Tuning a minibinder against a 2Fe-2S ferredoxin-type domain

The starting design was a 94-residue helical minibinder, modelled with its first three helices against a mostly loop-built surface of a 2Fe-2S ferredoxin-type domain-containing protein. All structures and effects on binding described here were computed, not measured.

Target sequence: MSASPASLTADETPNVTAPPSPVIRFLRGPHLLGQCAVNPGETIVEHAEACGVRLPTNCTSGTCGTCMVSLILGDVPLPEELPPGLDDWLVEEGARLGCIGKPRGDVDIDIRPPI

Starting binder: PLSPARREALRIMLRDARAITRNDRSWDEMAEILGPEPNGFMMYVMRAMHRIAQGEDRERVLADLAEDLARDLGYSREELDAKAERIVRWARRQ

This is the structural model for those sequences.
Amino acid sequence: MSASPASLTADETPNVTAPPSPVIRFLRGPHLLGQCAVNPGETIVEHAEACGVRLPTNCTSGTCGTCMVSLILGDVPLPEELPPGLDDWLVEEGARLGCIGKPRGDVDIDIRPPI
Amino acid sequence: PLSPARREALRIMLRDARAITRNDRSWDEMAEILGPEPNGFMMYVMRAMHRIAQGEDRERVLADLAEDLARDLGYSREELDAKAERIVRWARRQ
Repeated sequence: MSASPASLTADETPNVTAPPSPVIRFLRGPHLLGQCAVNPGETIVEHAEACGVRLPTNCTSGTCGTCMVSLILGDVPLPEELPPGLDDWLVEEGARLGCIGKPRGDVDIDIRPPI
Repeated sequence: PLSPARREALRIMLRDARAITRNDRSWDEMAEILGPEPNGFMMYVMRAMHRIAQGEDRERVLADLAEDLARDLGYSREELDAKAERIVRWARRQ
């Protein structure tokens, strides 16, 4: 089955398609493990699952901190009250909880803790 | 009471966690020992490091860390002893 001829008239322009969607990237130091489009309202862990990156999922309420990851670039809004698993000094170091944090816009996450 | 192996392993982690985490090979090796939840283990270590930096007594912090890991990560005492022995052995090879 051949591709639609209407899409082939473009002079190989890289941006002729839909507007770019923000991307979440999962890193381990300098190594890219995977990436996918940001789905609004979904958590970091849900994005990791969508792109085949394994993250800790032992706790889903943010009370134990086992899903702690590092925000390297971009925005993952914090709740008004930090959950018991996330101290404000850890947030200053870049910590986010993958089970509750929801990326906004382009985001880079390191799967290692922010030590 | 805290076994000698667990005490030594936790002292190693409190001393070396930053260096371990920032080196890819060391992190891969340690995460295998700490798994299945290595980030959770390290979060407790980071909290303990922070308390020591704030001036709390090291032996009290170490005892609390051991208790927190056992309570919150769901490991049996046998599992924690086994992890501790692996951590000490790993550190001696460094």

Binder residues R18, T21, R22, W27, M42 and M46 gathered around the target's C-terminal tail, R112 to I115. On helix 2, D24 and D28 formed salt bridges with target R112 and R28, respectively. On helix 3, N39 hydrogen-bonded to the target backbone, M43 lay against target G65 and M68, and M46, R47 and H50 met target W89. Each round mutated the binder and was compared with the current lead, initially this design.

1. Binding under T21D/M43S was predicted to be severely impaired. T21 had touched target P113 and hydrogen-bonded through its backbone to target R112, while M43 had covered target G65 and M68. The variant could not be placed reliably. Trading nonpolar surface for small polar groups was a plausible cause, though either mutation could have been responsible.

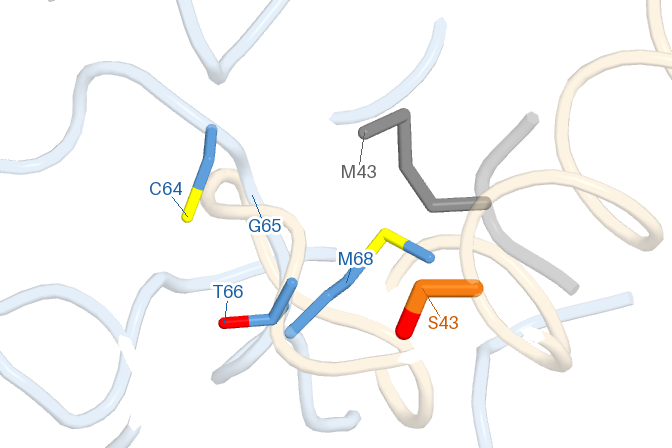
M43S overlaid on the earlier pose near target G65 and M68, with the old side chain gray, the new one orange and target residues blue. Here and below, any dashes link polar atoms that lie close in one sampled model; only those that persist from model to model count as bonds in the text.

2. Bearing R18F/W27Y, the binder was predicted to bind far less strongly, and its position became uncertain. R18 had donated a hydrogen bond to the backbone of target I115, which a phenylalanine side chain cannot do. W27 had rested on target R112 and P113, where tyrosine's smaller ring may have offered too little cover.

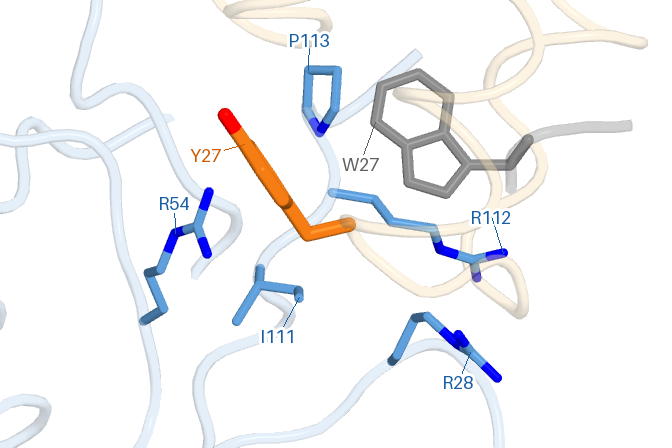
W27Y overlaid on the earlier pose, beside target R112 and P113.

3. With A17L/M43A in place, the binder fell far short of the current lead in predicted binding. A17 had only grazed target I115, whereas M43 had reached target G65 and M68. No dependable complex emerged, but alanine keeps the nonpolar character without the reach, hinting that length mattered at position 43. Crowding by leucine was also possible.

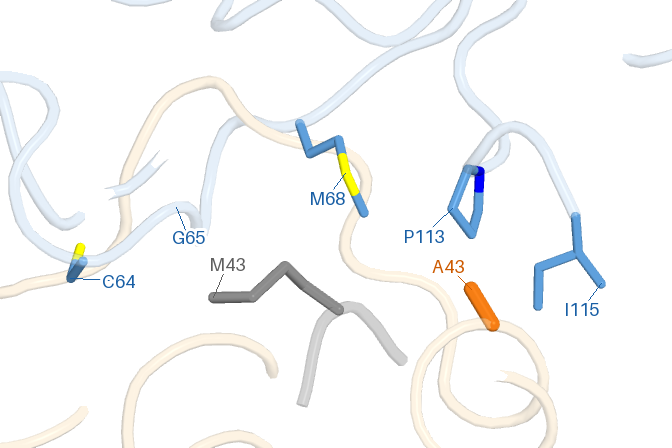
M43A superimposed on the earlier pose, with target C64, G65 and M68.

4. In the D28N/M43G variant, predicted recognition of the target was poorer. Asparagine removed the charge that had paired with target R28, and glycine removed the side chain that had lain on target G65 and M68. Without a trustworthy pose, the contacts could not explain why this loss was milder than the earlier ones involving M43.

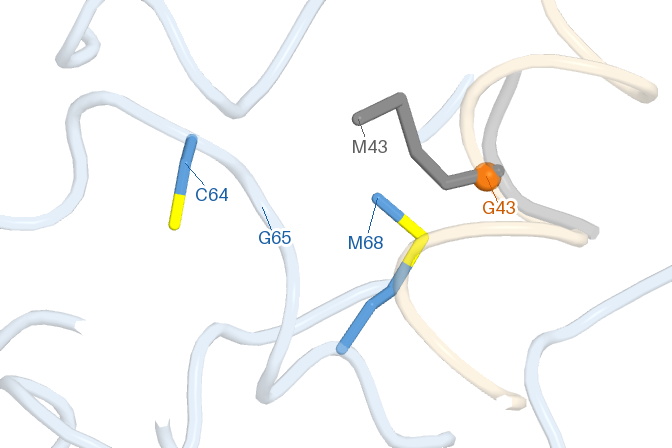
M43G next to target C64, G65 and M68.

5. For D24Y/M46Y, computed binding was much weaker than that of the current lead. D24 had engaged target H31 and R112, and M46 had nestled among target W89, L90, P114 and I115. The new contacts were unresolved. The missing charge, or a rigid ring replacing flexible methionine, could have spoiled the fit.

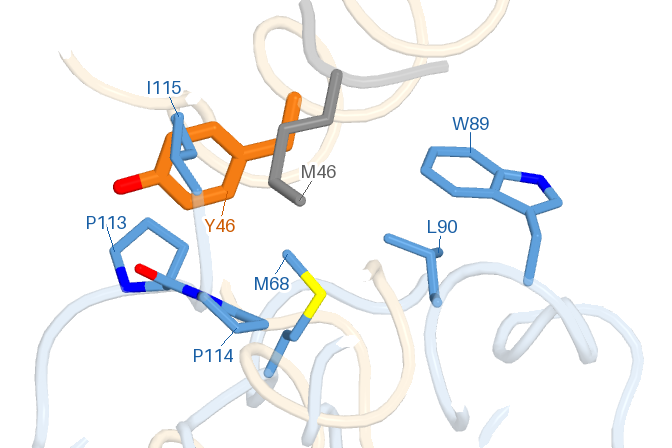
M46Y laid onto the earlier pose among target W89, L90, P114 and I115.

6. Modelled binding under D24K/N39Y was heavily impaired, with no reliable arrangement of the pair. Lysine reversed the charge that had faced target R112. N39 had hydrogen-bonded to the backbone of target M68 and I111, a close approach that probably suited a compact amide better than a bulky ring.

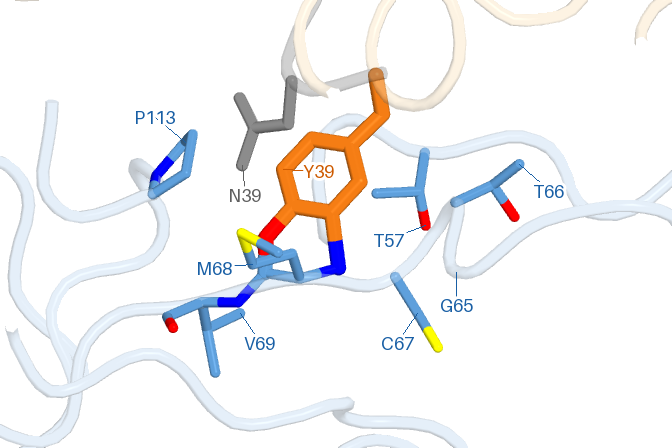
N39Y with target T57, G65, T66, M68 and P113.

7. Carrying E37D/Y44E, the binder was expected to bind less strongly. E37, in a binder loop, had leaned on target N58, and Y44 had just brushed target C64. The variant's placement was uncertain, so shorter reach at 37 and an unwelcome charge at 44 remained only candidate explanations.

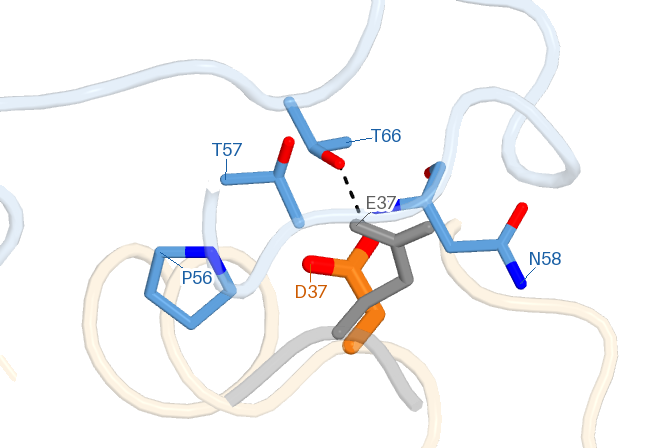
E37D beside target P56, T57, N58 and T66.

8. With D24N/E37R in place, the binder was predicted to underperform the current lead by a wide margin. It lost the charge behind D24's salt bridge to target R112 and gained a long cation where E37 had met target N58. No firm pose resulted, but removing acids may have been costly against a site bearing arginines.

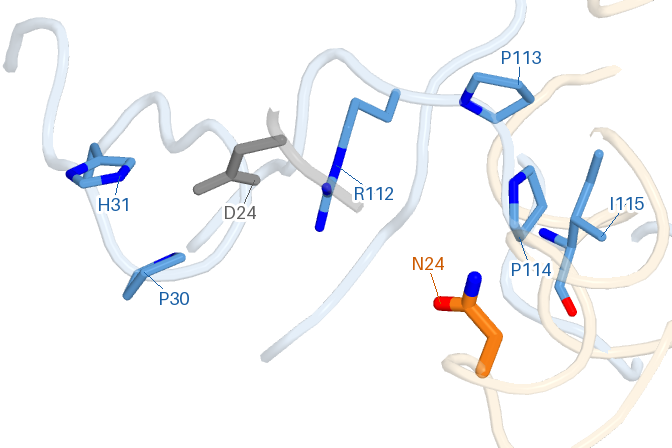
D24N overlaid on the earlier pose, near target H31 and R112.

9. In the R18E/M46I variant, computed recognition was far poorer and the docking unclear. Both original residues had contacted target I115. Glutamate could not replace arginine as a hydrogen-bond donor and might have been repelled by the chain's terminal carboxylate, while branched isoleucine may have fitted poorly beside target W89 and L90.

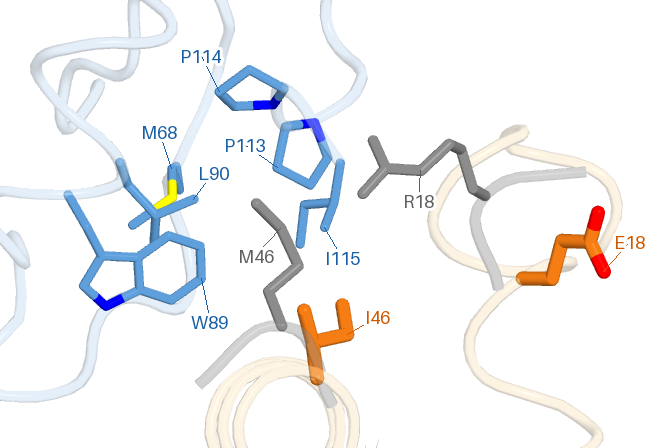
R18E/M46I with target W89, L90, P114 and I115.

10. For A17L/D28E, predicted binding was much weaker than the current lead's. Glutamate kept the charge that had paired D28 with target R28, yet no credible complex formed. Either that salt bridge was sensitive to side-chain length, or leucine, also present in round 3, was too large near target I115.

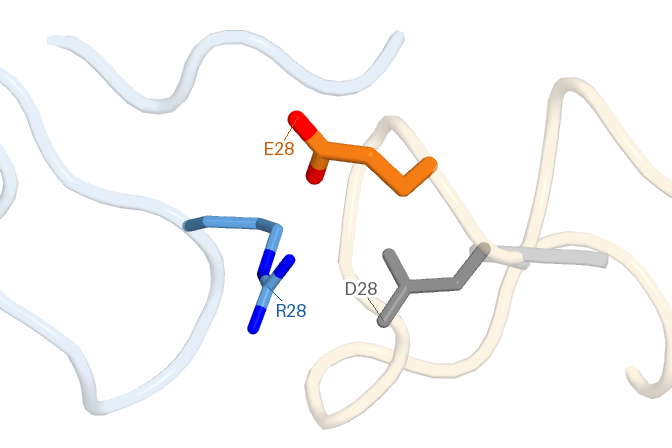
D28E superimposed on the earlier pose, with target R28.

11. Binding under A31Q/D72H was predicted to improve, and this variant became the current lead. Neither original residue had a steady target contact. Q31 now lightly touched target R28 and P56, while H72 still had no regular partner. Elsewhere, binder D24 gained a backbone hydrogen bond to target R28 and lost its salt bridge to target R112, binder E37 bonded to the backbone of target N58, and binder P38 settled on target P56. The benefit may therefore have been indirect, through a small adjustment in seating.

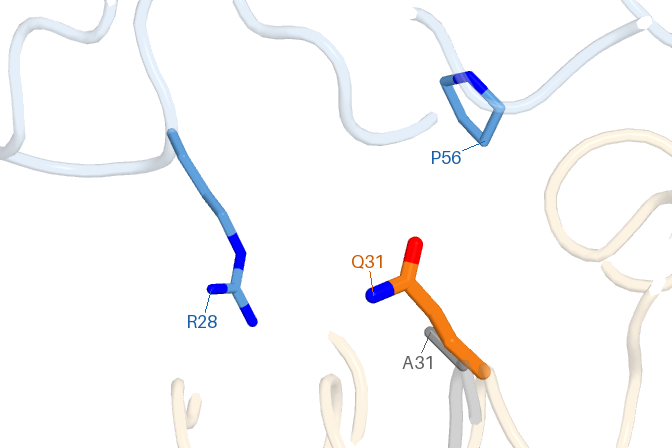
A31Q beside target R28 and P56.

12. Bearing R18I/W27T, the binder was predicted to bind far less strongly than the new lead and could not be positioned with confidence. Isoleucine lacked R18's means of hydrogen-bonding to target I115, and threonine offered little of W27's broad face for target R112 and P113. As in round 2, these positions changed together, so their contributions stayed entangled.

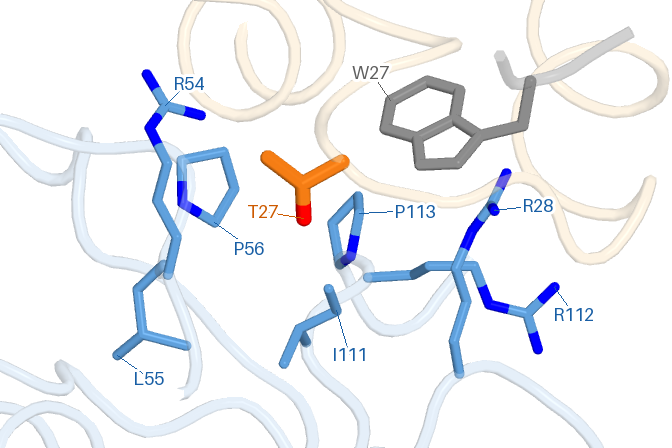
W27T laid onto the earlier pose near target R28, R112 and P113.

13. With R22D/D28I in place, the binder trailed the current lead badly in computed binding. R22's hydrogen bond to the target I115 backbone gave way to a glancing contact with target R112, and I28 only skimmed target R28, its predecessor's salt-bridge partner. Binder T21 lost packing on target R112, and the hydrogen bonds gained in round 11 disappeared. The lost polar links had plausibly helped steady their neighbours.

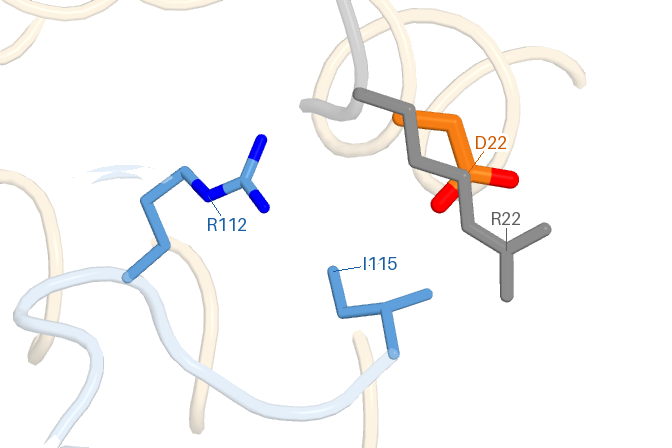
R22D with target R112 and I115.

14. In the E37D/R47M variant, predicted recognition was much poorer, leaving no dependable pose. In the lead, E37 had hydrogen-bonded to target T57, N58 and T66. R47 had paired with target D87, bonded to the target P84 backbone and lain against target W89. Methionine could mimic only arginine's nonpolar stem, although E37D, shared with round 7, might also have hurt.

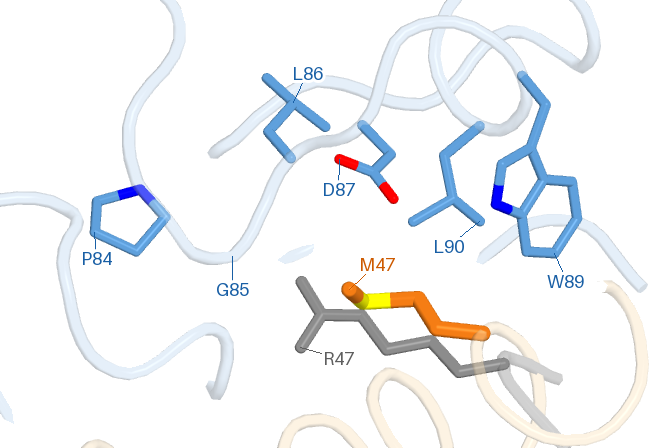
R47M near target P84, G85, D87 and W89.

15. For P38A/A53E, modelled binding was stronger than that of the current lead, and both mutations were kept. Position 38 gave up its contact with target P56, and position 53 had no steady contact before or after, so direct contacts did not explain the gain. Binder M46 picked up packing on target W89, R47 moved its hydrogen bond from the backbone of target P84 to that of G85, and binder E37 lost its bonds to target N58 and T66. Removing proline may have let helix 3 settle differently.

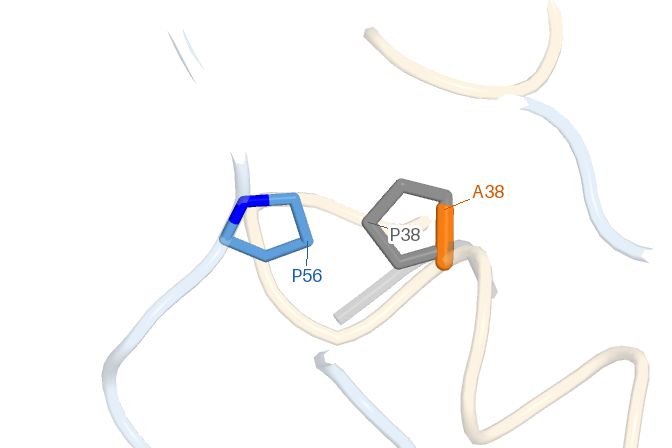
P38A beside target P56.

16. Binding under D24N/M46A was predicted to be impaired. N24 hydrogen-bonded to target R112 and the R28 backbone but no longer to target H31. A46 still touched target W89 and I115 but fell short of L90 and P114. Binder Q31, E37 and R47 gained hydrogen bonds, while T21 lost one and M42 and M43 lost packing on target P113 and G65, respectively. The new polar contacts apparently could not offset the thinner packing.

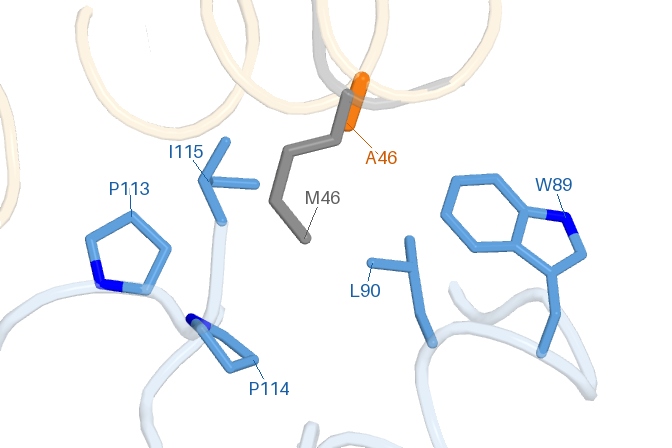
M46A among target W89, L90, P114 and I115.

17. Bearing D24E/S26L, the binder was predicted to bind more strongly, and it took over as the current lead. E24 kept the hydrogen bond to target H31 and replaced D24's backbone hydrogen bond to target R28 with a salt bridge. Binder Q31 also bonded to target R28 and binder M43 reached target G85, while T21 lost its bond to target R112. Position 26 had no steady contact either way. Glutamate's extra reach was the more visible explanation, but leucine could have helped by stabilising helix 2.

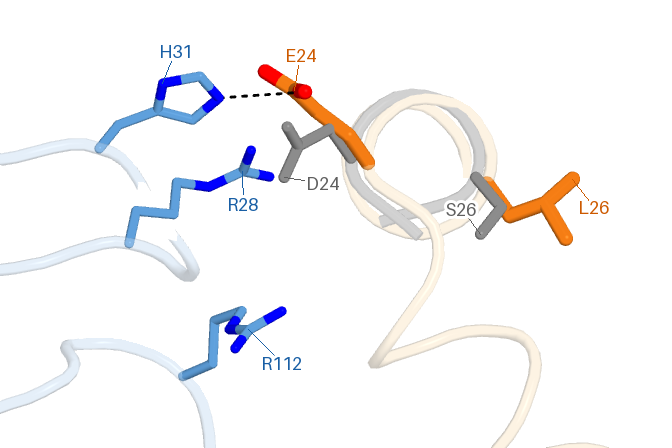
D24E/S26L with target R28, H31 and R112.

The best design overall came from round 17 and carried D24E/S26L/A31Q/P38A/A53E/D72H. Its predicted binding was far better than the starting design's, with a confidently modelled interface.

Final binder: PLSPARREALRIMLRDARAITRNERLWDEMQEILGPEANGFMMYVMRAMHRIEQGEDRERVLADLAEDLARHLGYSREELDAKAERIVRWARRQ

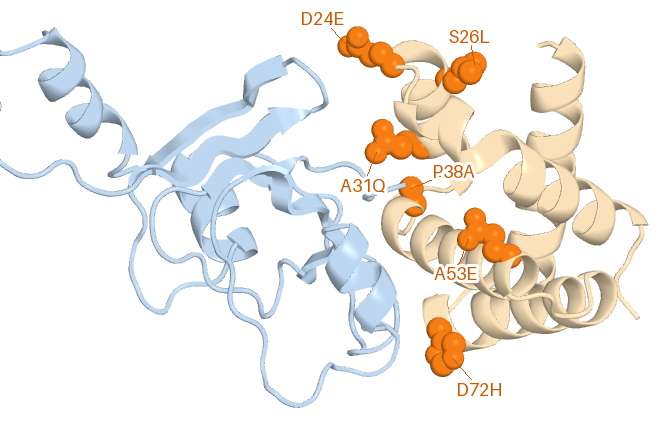
The final complex, with the target pale blue, the binder pale orange and side chains changed from the start as orange spheres.

The predictions favored a binder that held the target's tail with both polar and nonpolar groups: arginines at 18 and 22 for the backbone of target I115, a broad tryptophan at 27 over target R112 and P113, and methionine at 42 beside that proline. On helix 3, they favored a compact amide at 39 for the target backbone and long, flexible methionines at 43 and 46, the former against target G65, M68 and G85 and the latter against target L90, P114 and I115. Binder R47 paired with target D87 and joined H50 against target W89. Around target R28 and H31, the preferred set was the acidic and polar E24, D28 and Q31. Binder G40, Y44, H72 and L73 completed the interface along target T63 to G65.

The predictions disfavored variants that shrank M43 or W27, reshaped M46, replaced the interface arginines or removed the acids at 24 and 28. Variants altering E37 also fared poorly, although it was not among the final contacts. Since mutations always came in pairs, these preferences remain inferences. The predicted gains came from keeping the central packing residues and adjusting the positions around them.